Client: How does a small helical binder grip a site where greasy side chains lie among charged groups and exposed backbone? My target is an acyl-CoA thioesterase domain-containing protein from Nocardiaceae, possibly just one domain of it, and the minibinder has 64 residues.

Target: MADAHIVQQNQVRARATAQFLIASAEPPGKIWRPTHDMPVPDARLDLADGSMPLFKSGAGEWTHSFTSGLNSHRKIVWNNIPPLVDGMPITAFERSAVVADFTNLVCNWGTAGVGYINTDVTMTLSRLPEGPELGLHAWDNVSANGIAVGTASLYDRTGPLGTCTITALSNARRQVDVAVAGEAQPATAGMI

Starting binder: MKLNREYFNKLSEFFSEISDDPDSLLAQLISVSLAIIFSRMSPEEREEITEEVEEFLEELEERR

Co-folded model of the target and the binder:
């Protein structure tokens, strides 16, 4: 179990925890797998171009347009996350975790923009991405009383990686109290 | 130790186009991002980057 805190003025501002499991052989047989498409852009998203995401709304085309998602269609974001701190190469795990925070975006980006702020993000992976590009595809969204619960599928060009979940609050006139709980849960095995 | 401000400035522009509170969205994303990489930083590096993030967010708020 890895645990990290951001502390400001003797108060915890953010916390992340991670659980790491040992890979092993897959069991025999076949099980249900989702049949939904996980589209990928034709052209590679390159860091040299500033690495802003591509967005896809419903059956629409991939676009960098910031306003393309101001609709009620299902969203996908496609990212190539650059290093977050100069001089520190970003790892596959770290790319995945940053993309997981976009779950609020793909779930809650509607006709009036994004009106929710997530208070947490949970990411569970069965494998690390094979390259730097990652897709995040909205799956479920349930909201009531200013509380939204959203889920998304994380995937790369070779297929699905895992699932991301957020809890979000309606953000009318409020300061976000940042609480981060990151959790990797590839397969059930030993704990780190 | 320096935050990749080019990247986060571009995200700030994006969030400004789609949210009435882009600074809260950005702060959440930065906090998630830093919490993830803190395990690879020394205590001194953690404090440096935390101070830089606070300055960055204050500068963005002043621009609005």
């Amino acid at each position: 179990m890895a645990d990290a805190h951001i502390v400001q003025q003797n108060q915890v501002r953010a916390r992340a925890t991670a659980q790491f499991l040992i890979a092993s052989a897959e069991p025999p047989g076949k099980i249900w797998r989702p049949t939904h498409d996980m589209p990928v852009p034709d052209a590679r998203l390159d860091l040299a171009d500033g690495s802003m995401p591509l967005f896809k709304s419903g059956a629409g085309e991939w676009t960098h347009s910031f306003t393309s998602g101001l609709n009620s269609h299902r969203k996908i974001v496609w990212n190539n996350i650059p290093p977050l701190v100069d001089g520190m190469p970003i790892t596959a795990f770290e790319r995945s975790a940053v993309v997981a925070d976009f779950t609020n975006l793909v779930c809650n980006w509607g006709t009036a923009g994004v009106g929710y702020i997530n208070t947490d993000v949970t990411m569970t992976l069965s494998r690390l991405p094979e390259g730097p590009e990652l897709g995040l595809h909205a799956w479920d969204n349930v909201s009531a009383n200013g509380i939204a619960v959203g889920t998304a599928s994380l995937y790369d060009r070779t297929g699905p990686l895992g699932t991301c979940t957020i809890t979000a609050l309606s953000n009318a006139r409020r300061q976000v109290d940042v609480a981060v709980a990151g959790e990797a849960q590839p397969a059930t095995a030993g704990m780190i | 130790m320096k935050l990749n401000r080019e990247y986060f400035n571009k995200l700030s522009e994006f969030f400004s186009e789609i949210s009435d509170d882009p600074d809260s969205l950005l702060a959440q994303l930065i906090s998630v991002s830093l919490a993830i990489i803190f395990s690879r930083m020394s205590p001194e590096e953690r404090e440096e980057i935390t101070e830089e993030v606070e300055e960055f967010l204050e500068e963005l708020e002043e621009r609005r």

Consultant: It has to cover the nonpolar surface without stranding polar groups away from water. The binder's first helix lies against the target's Met52, Phe66 and Trp109, its second runs past the target's Ile117, Asp101 and Glu94, and its N-terminus pairs with a target loop. Structures and binding changes alike are computer predictions here, not measurements. Each design alters the incumbent, the best binder so far.

Client: What comes of aspartate 21 to methionine, leucine 29 to methionine and threonine 50 to serine?

Consultant: Predicted binding is weaker, so the starting binder stays. In the loop between the first two helices, Met21 rests on the target's Ile117 and Asn171, which aspartate only grazed. Met29 keeps leucine's partners, and Ser50 hardly reaches the target. The binder's Gln28 loses its packing on the target's Asn118, but the contacts offer no clear cause.

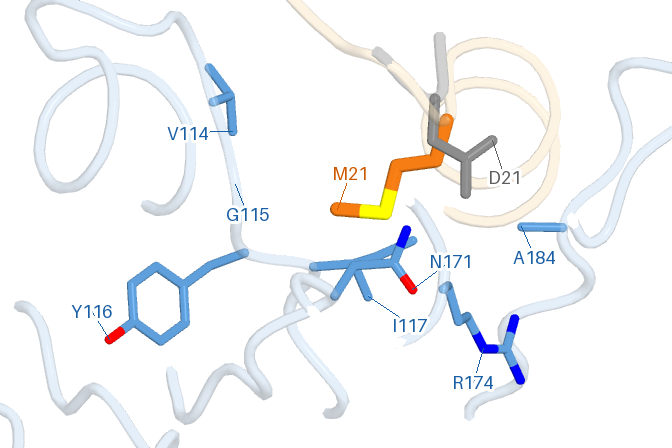
Aspartate 21 to methionine near the target's Ile117, Asn171 and Arg174, with the old side chain gray, the new one orange and target residues blue. Only one of the repeated predictions is pictured each time, with dashes for its possible hydrogen bonds; the text follows the consensus of the predictions, so the two can differ.

Client: And isoleucine 18 to glutamate, leucine 25 to phenylalanine and isoleucine 36 to valine?

Consultant: These are expected to hurt badly. Ile18, in the first helix, lay against the target's Trp109 and Val114 and made a backbone hydrogen bond with the latter. Glutamate gives up all of that, plausibly because a charge suits this oily patch poorly. Phe25 also loses the target's Ile117, while Val36 keeps its neighbours.

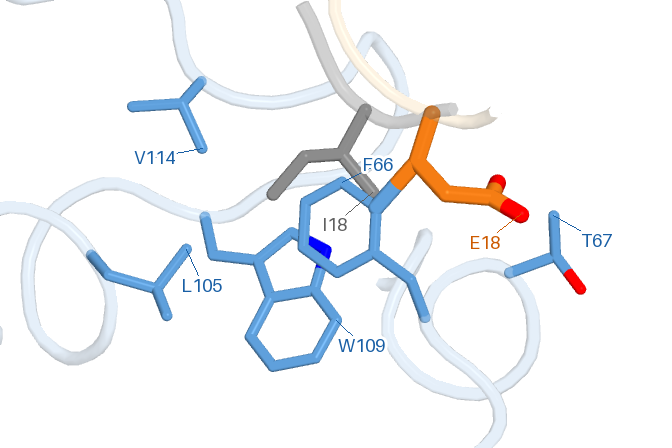
Isoleucine 18 to glutamate, with the target's Phe66, Trp109 and Val114.

Client: What about leucine 25 to methionine, alanine 27 to arginine and threonine 50 to valine?

Consultant: Predicted binding is improved, and this becomes the incumbent. Early in the second helix, flexible Met25 reaches the target's Val114 as well as Ile117. The adjoining binder loop gains hydrogen bonds, from Ser19 to the target's Val114 backbone and from Asp20 to its Asn171. Arg27 has no lasting partner and Val50 only brushes the target, so methionine is a plausible contributor, though it is not isolated.

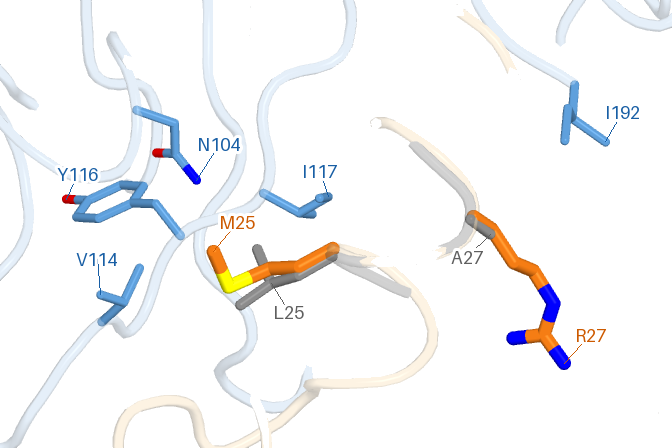
Leucine 25 to methionine and alanine 27 to arginine, with the target's Val114, Tyr116 and Ile117.

Client: How do tyrosine 7 to tryptophan, lysine 10 to phenylalanine and glutamate 13 to valine fare?

Consultant: Predicted binding is much weaker. All three sit in the first helix. Trp7 adds the target's Pro53 and Ile81 to Pro82, Phe10 spreads from its Met52 onto Pro53 and Phe66, and Val13 stays marginal. Farther along, Met25 leaves the target's Ile117 and Gln28 loses its hydrogen bond to the target's Asp101. Two bulky rings together may shift how the binder sits.

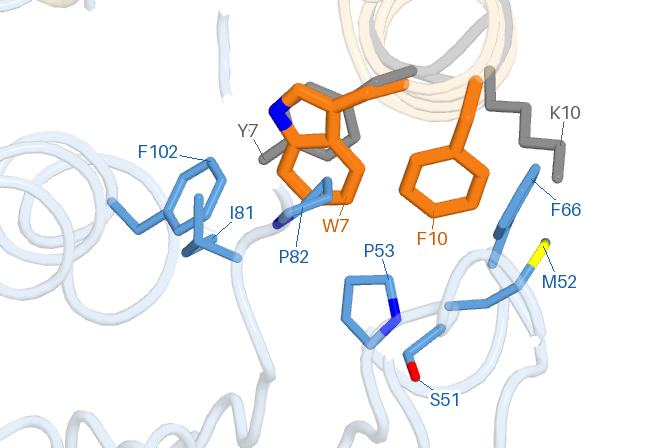
Tyrosine 7 to tryptophan and lysine 10 to phenylalanine, with the target's Met52, Pro53, Ile81 and Pro82.

Client: Take phenylalanine 14 to isoleucine, isoleucine 18 to phenylalanine and arginine 27 to tyrosine.

Consultant: A large reduction in predicted binding follows. Phe14 nestled among the target's Met52, Phe55, Phe66, Leu105 and Trp109, whereas isoleucine only skims the edge of that cluster. Phe18 picks up Phe66 and Leu105 but loses Trp109, and Tyr27 scarcely meets the target. A ring one helical turn along apparently cannot stand in for the original.

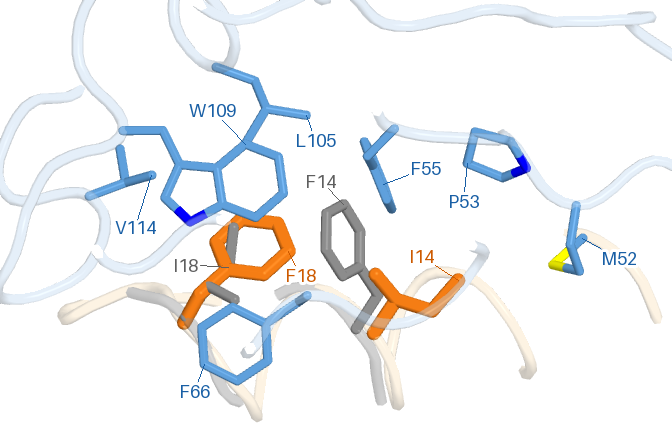
Phenylalanine 14 to isoleucine and isoleucine 18 to phenylalanine, with the target's Phe55, Phe66, Leu105 and Trp109.

Client: Suppose we make asparagine 4 to leucine, glutamine 28 to tyrosine and leucine 34 to isoleucine.

Consultant: That is expected to hurt greatly, and the binder has no reliable placement. Asn4 donated a hydrogen bond to the target's Pro83 backbone, which leucine's side chain cannot do. Gln28 bonded to the target's Asp101, where tyrosine may be too bulky, and Leu34 lay on the target's Ile6. The new contacts are unknown, so these explanations are conjecture.

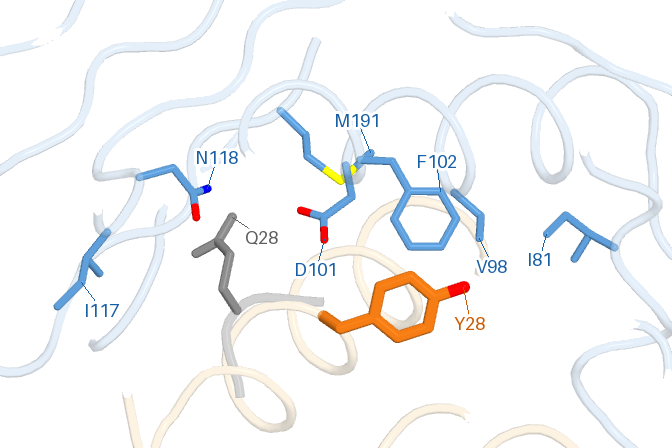
Glutamine 28 to tyrosine, with the target's Asp101, Ile117 and Asn118.

Client: What of leucine 11 to valine, serine 19 to histidine and isoleucine 37 to tyrosine?

Consultant: Predicted binding is sharply reduced. The shorter Val11 nearly loses the target's Met52. His19 keeps the bond to the target's Val114 backbone and adds one to Tyr116. In the second helix, Tyr37 trades the target's Glu94 for backbone bonds at Leu84 and Met88. These gains evidently do not offset the losses, which include Asp20's hold on the target's Asn171.

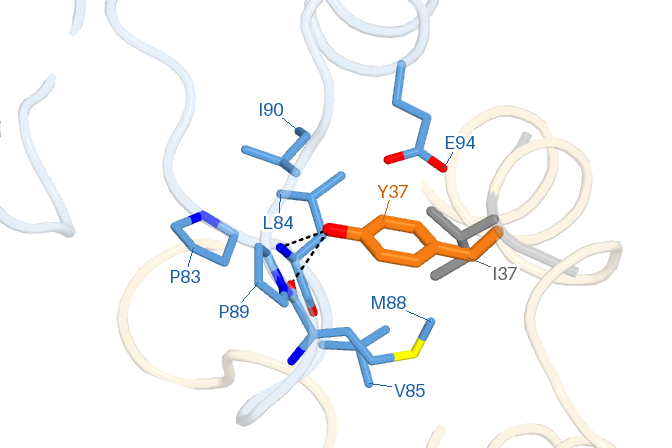
Isoleucine 37 to tyrosine, with the target's Leu84, Met88 and Glu94.

Client: And lysine 10 to aspartate, serine 24 to glutamate and phenylalanine 38 to leucine?

Consultant: Here predicted binding is far weaker. Lysine's long hydrocarbon stem lay on the target's Met52, which stubby aspartate hardly reaches. Leu38 likewise retains little of the ring's contact with the target's Ile6. Glu24 still meets the target's Ile117, but brings a charge to it. The loop bonds from the binder's Ser19 and Asp20 disappear too.

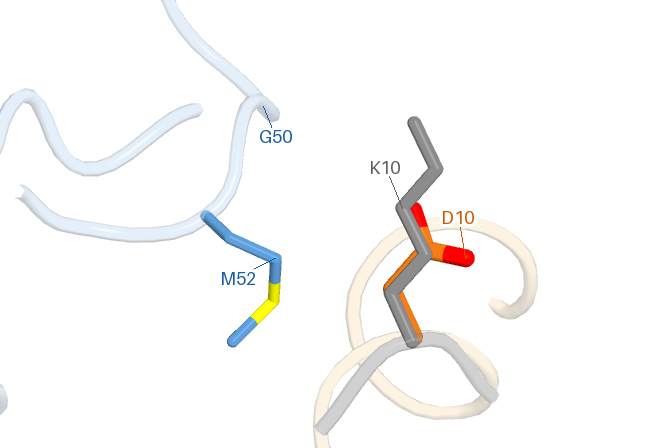
Lysine 10 to aspartate, with the target's Gly50 and Met52.

Client: How about isoleucine 18 to valine, serine 19 to proline and serine 33 to lysine?

Consultant: The combination is expected to hurt considerably. Val18 and Pro19 both settle on the target's Phe66, abandoning Trp109 and the hydrogen bonds to Val114. Proline has neither a hydroxyl nor a backbone NH to donate, and it may reshape the loop. Lys33 leaves the target's Leu84 for Val98 and a salt bridge with Asp101, without rescuing the design.

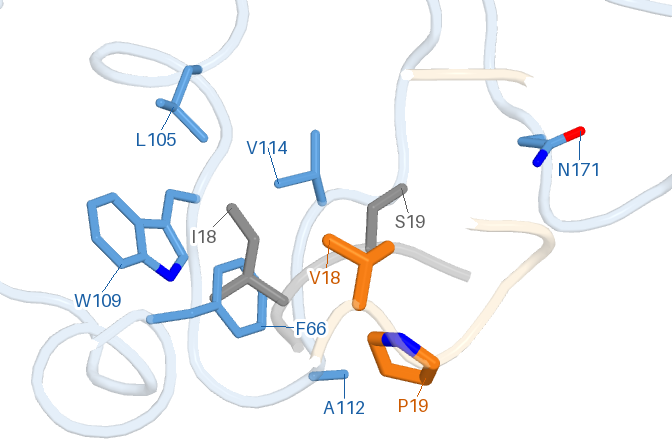
Isoleucine 18 to valine and serine 19 to proline, with the target's Phe66, Trp109 and Val114.

Client: What happens with phenylalanine 14 to tyrosine, aspartate 21 to leucine and phenylalanine 38 to methionine?

Consultant: Predicted binding is reduced. Tyr14 keeps the target's Met52 and Phe66 but loses Phe55, Leu105 and Trp109, suggesting that its hydroxyl is hard to accommodate in that nonpolar cluster. Leu21 adds the target's Ile117 and Met38 stays on its Ile6, while the binder's Ser19 and Asp20 lose their bonds.

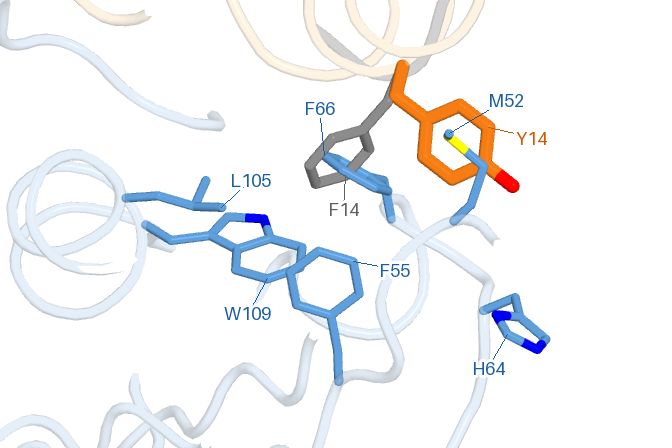
Phenylalanine 14 to tyrosine, with the target's Met52, Phe55, Phe66, Leu105 and Trp109.

Client: Consider serine 24 to glutamate, serine 31 to aspartate and phenylalanine 38 to alanine.

Consultant: Predicted binding is much reduced. Midway along the second helix, Asp31 swaps the target's Ile192 for a salt bridge with Arg13, but the binder's Arg27 also comes near that positive charge. Glu24 remains against the target's Ile117, and Ala38 offers its Ile6 only a methyl group. Gln28's bond to the target's Asp101 goes as well, so the cause is hard to assign.

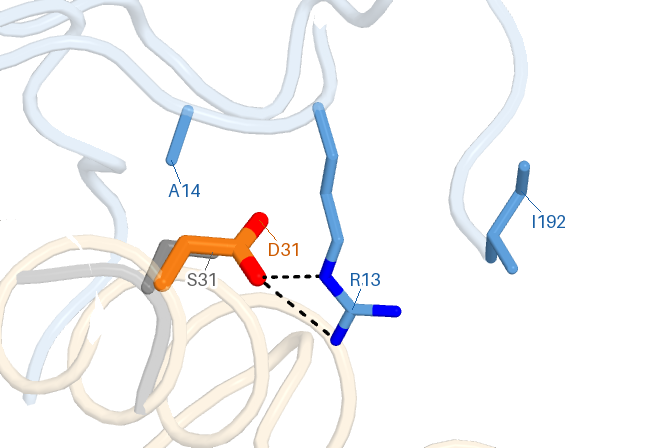
Serine 31 to aspartate, with the target's Arg13, Ala14 and Ile192.

Client: What do serine 19 to glycine, arginine 27 to glutamine and serine 33 to aspartate do?

Consultant: They are expected to hurt substantially. Gly19 loses serine's hydrogen bond to the target's Val114, and Gln27 is as detached as arginine was. Asp33 keeps the target's Leu84 and adds Val98, but sits close to its Asp101. Repulsion between those carboxylates may contribute, although the design with lysine here also fared poorly.

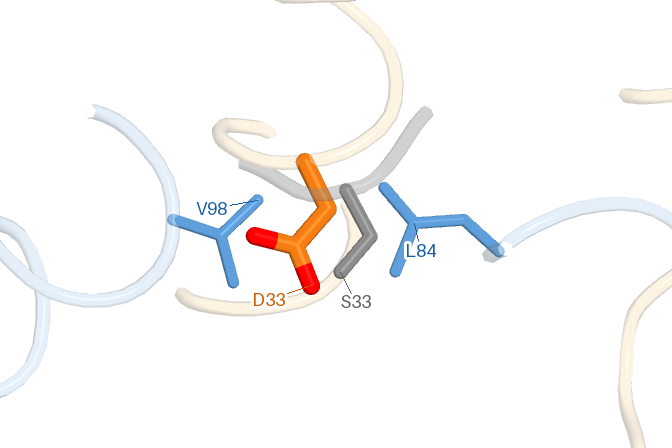
Serine 33 to aspartate, with the target's Leu84 and Val98.

Client: And phenylalanine 14 to tyrosine, methionine 25 to tyrosine and glutamine 28 to aspartate?

Consultant: Far weaker binding is predicted. Tyr14 again misses the target's Phe55, Leu105 and Trp109. Tyr25 adds backbone hydrogen bonds at the target's Val114 and Tyr116. Asp28 bonds to the target's Asn118, but replaces an amide that donated to Asp101 with a negative charge, which probably repels it.

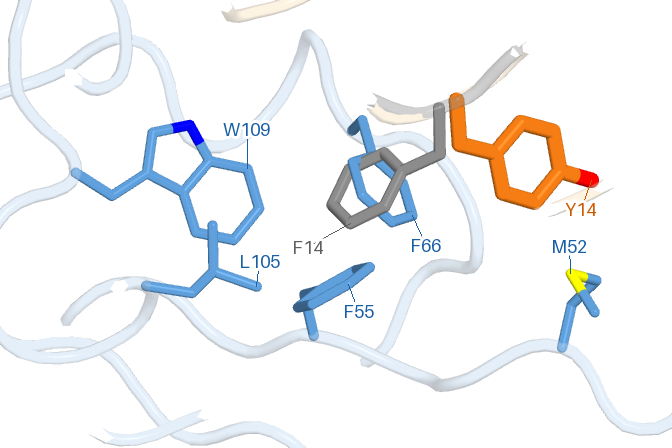
Phenylalanine 14 to tyrosine, with the target's Phe55, Phe66, Leu105 and Trp109.

Client: What about glutamate 17 to arginine, serine 24 to proline and isoleucine 37 to threonine?

Consultant: Predicted binding is greatly reduced. Arg17 keeps the target's Phe66 and Pro24 its Ile117, while the smaller, more polar Thr37 keeps its Met88 but loses Glu94. The binder's Met25 and Gln28 both come off Ile117, perhaps because proline alters the start of the second helix.

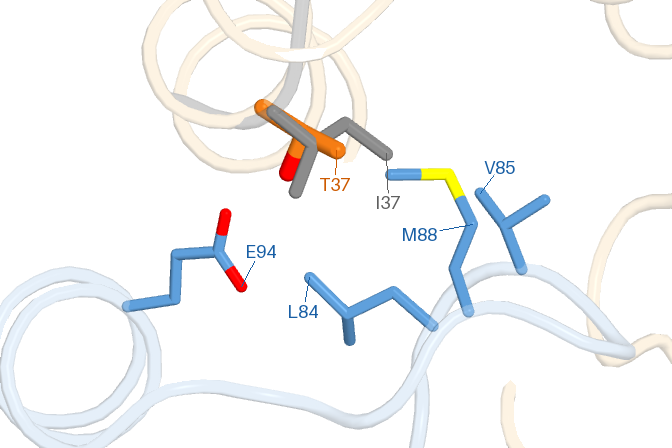
Isoleucine 37 to threonine, with the target's Met88 and Glu94.

Client: How do phenylalanine 14 to tyrosine, serine 31 to arginine and valine 32 to alanine compare?

Consultant: Predicted binding is weaker than the incumbent's. Tyr14 sheds the same target contacts as before, a recurrence that implicates the hydroxyl. Arg31 brings a positive charge up to the target's Arg13, and Ala32 all but loses valine's contact with the target's Asp101. Each could cost something.

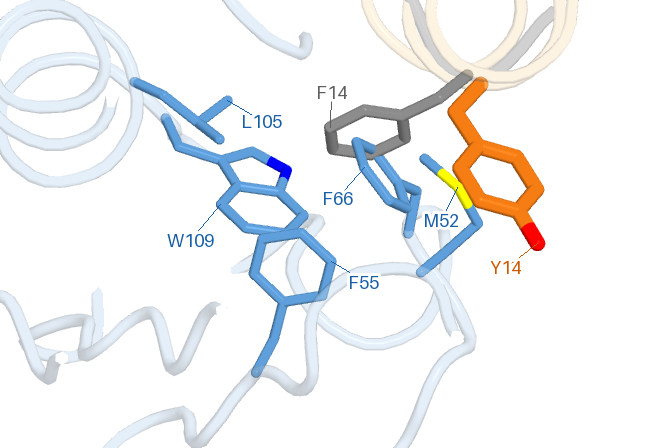
Phenylalanine 14 to tyrosine, with the target's Met52, Phe66 and Trp109.

Client: Take lysine 2 to leucine, leucine 3 to arginine and leucine 29 to isoleucine.

Consultant: These are expected to hurt severely, with no trustworthy arrangement of the complex emerging. Near the N-terminus, Lys2 lay on the target's Asp86 and paired with its backbone, while Leu3 was peripheral. Leu29 rested on the target's Asp101 and Phe102, where isoleucine's earlier branch might fit poorly. The contacts cannot tell us which substitution matters.

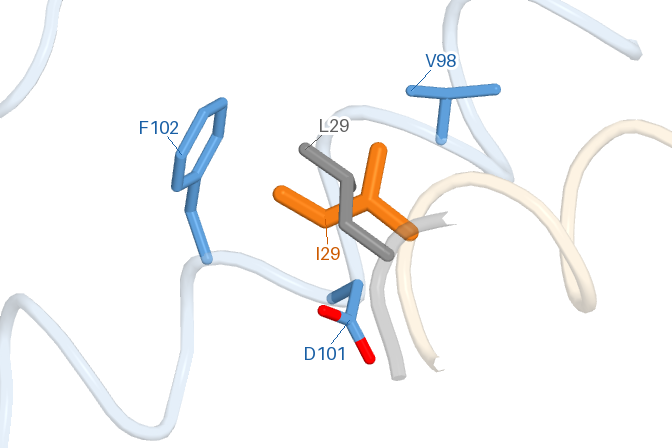
Leucine 29 to isoleucine, with the target's Val98, Asp101 and Phe102.

Client: What comes of tyrosine 7 to tryptophan, glutamine 28 to asparagine and isoleucine 36 to alanine?

Consultant: Predicted binding is stronger, making this the incumbent. Where tyrosine met the target's Pro82, the broader Trp7 also covers Ile81, Leu84 and Val98. Asn28 gives up the target's Asp101 and bonds to Asn118 through both backbone and side chain, while the binder's Leu29 backbone takes up Asp101. Ala36 keeps the target's Glu94 and yields Ala97, which Val32 now touches. The smaller side chains may let the second helix settle differently. Trp7 also appeared in a much weaker design, so its value seems to depend on its company.

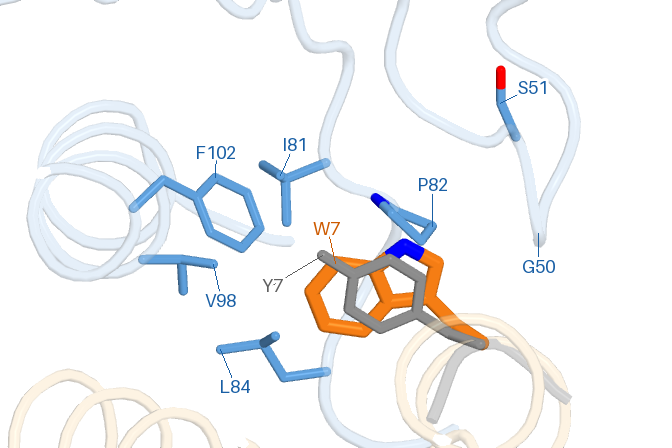
Tyrosine 7 to tryptophan, with the target's Ile81, Pro82, Leu84 and Val98.

Client: And glutamate 6 to lysine, glutamate 17 to arginine and serine 31 to aspartate?

Consultant: Predicted binding is essentially unchanged, and the incumbent stays. Lys6 just brushes the target's Asp49, and Arg17 lies on its Phe66 as glutamate did. Asp31 forms a salt bridge with the target's Arg13 for no net gain, perhaps because water competes for exposed charges. Arg17 and Asp31 look tolerable here, hinting that their companions caused the earlier losses.

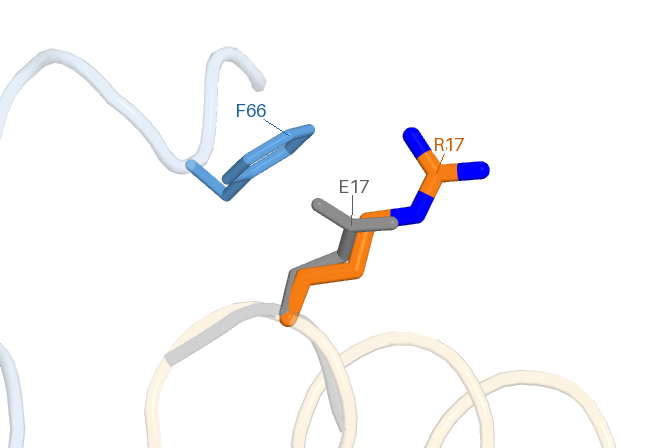
Glutamate 17 to arginine, with the target's Phe66.

Client: Which design is best overall?

Consultant: The one carrying Trp7, Met25, Arg27, Asn28, Ala36 and Val50. Its predicted binding is stronger than the starting binder's, and its interface is modelled with confidence.

Final binder: MKLNREWFNKLSEFFSEISDDPDSMLRNLISVSLAAIFSRMSPEEREEIVEEVEEFLEELEERR

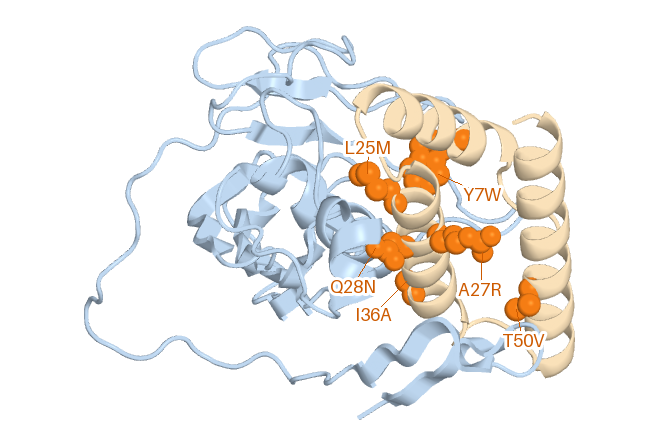
The whole final complex, with the target pale blue, the binder pale orange and side chains that differ from the start as orange spheres.

Client: So what does this target want from a binder?

Consultant: Since substitutions came in groups, each preference is an inference. The predictions favor a nonpolar face on the first helix: Phe14 in the target's aromatic cluster, Ile18 against its Trp109 and Val114, and Trp7 around its Pro82, with Lys10 and Leu11 on its Met52. On the second helix they favor flexible Met25 over the target's Val114 and Ile117, a short neutral amide at 28 for its Asn118, Leu29 on its Phe102, and small residues at 24, 33 and 36.

The favored designs also keep polar anchors: Lys2 and Asn4 bonded to the target's backbone between Pro83 and Asp86, Ser19 to its Val114, Asp20 to its Asn171, and Arg40 to its Glu94. The predictions weigh against tyrosine or isoleucine at binder position 14, charge at 18, proline at 19 or 24, acids facing the target's Asp101, and new contacts bought at the expense of these anchors.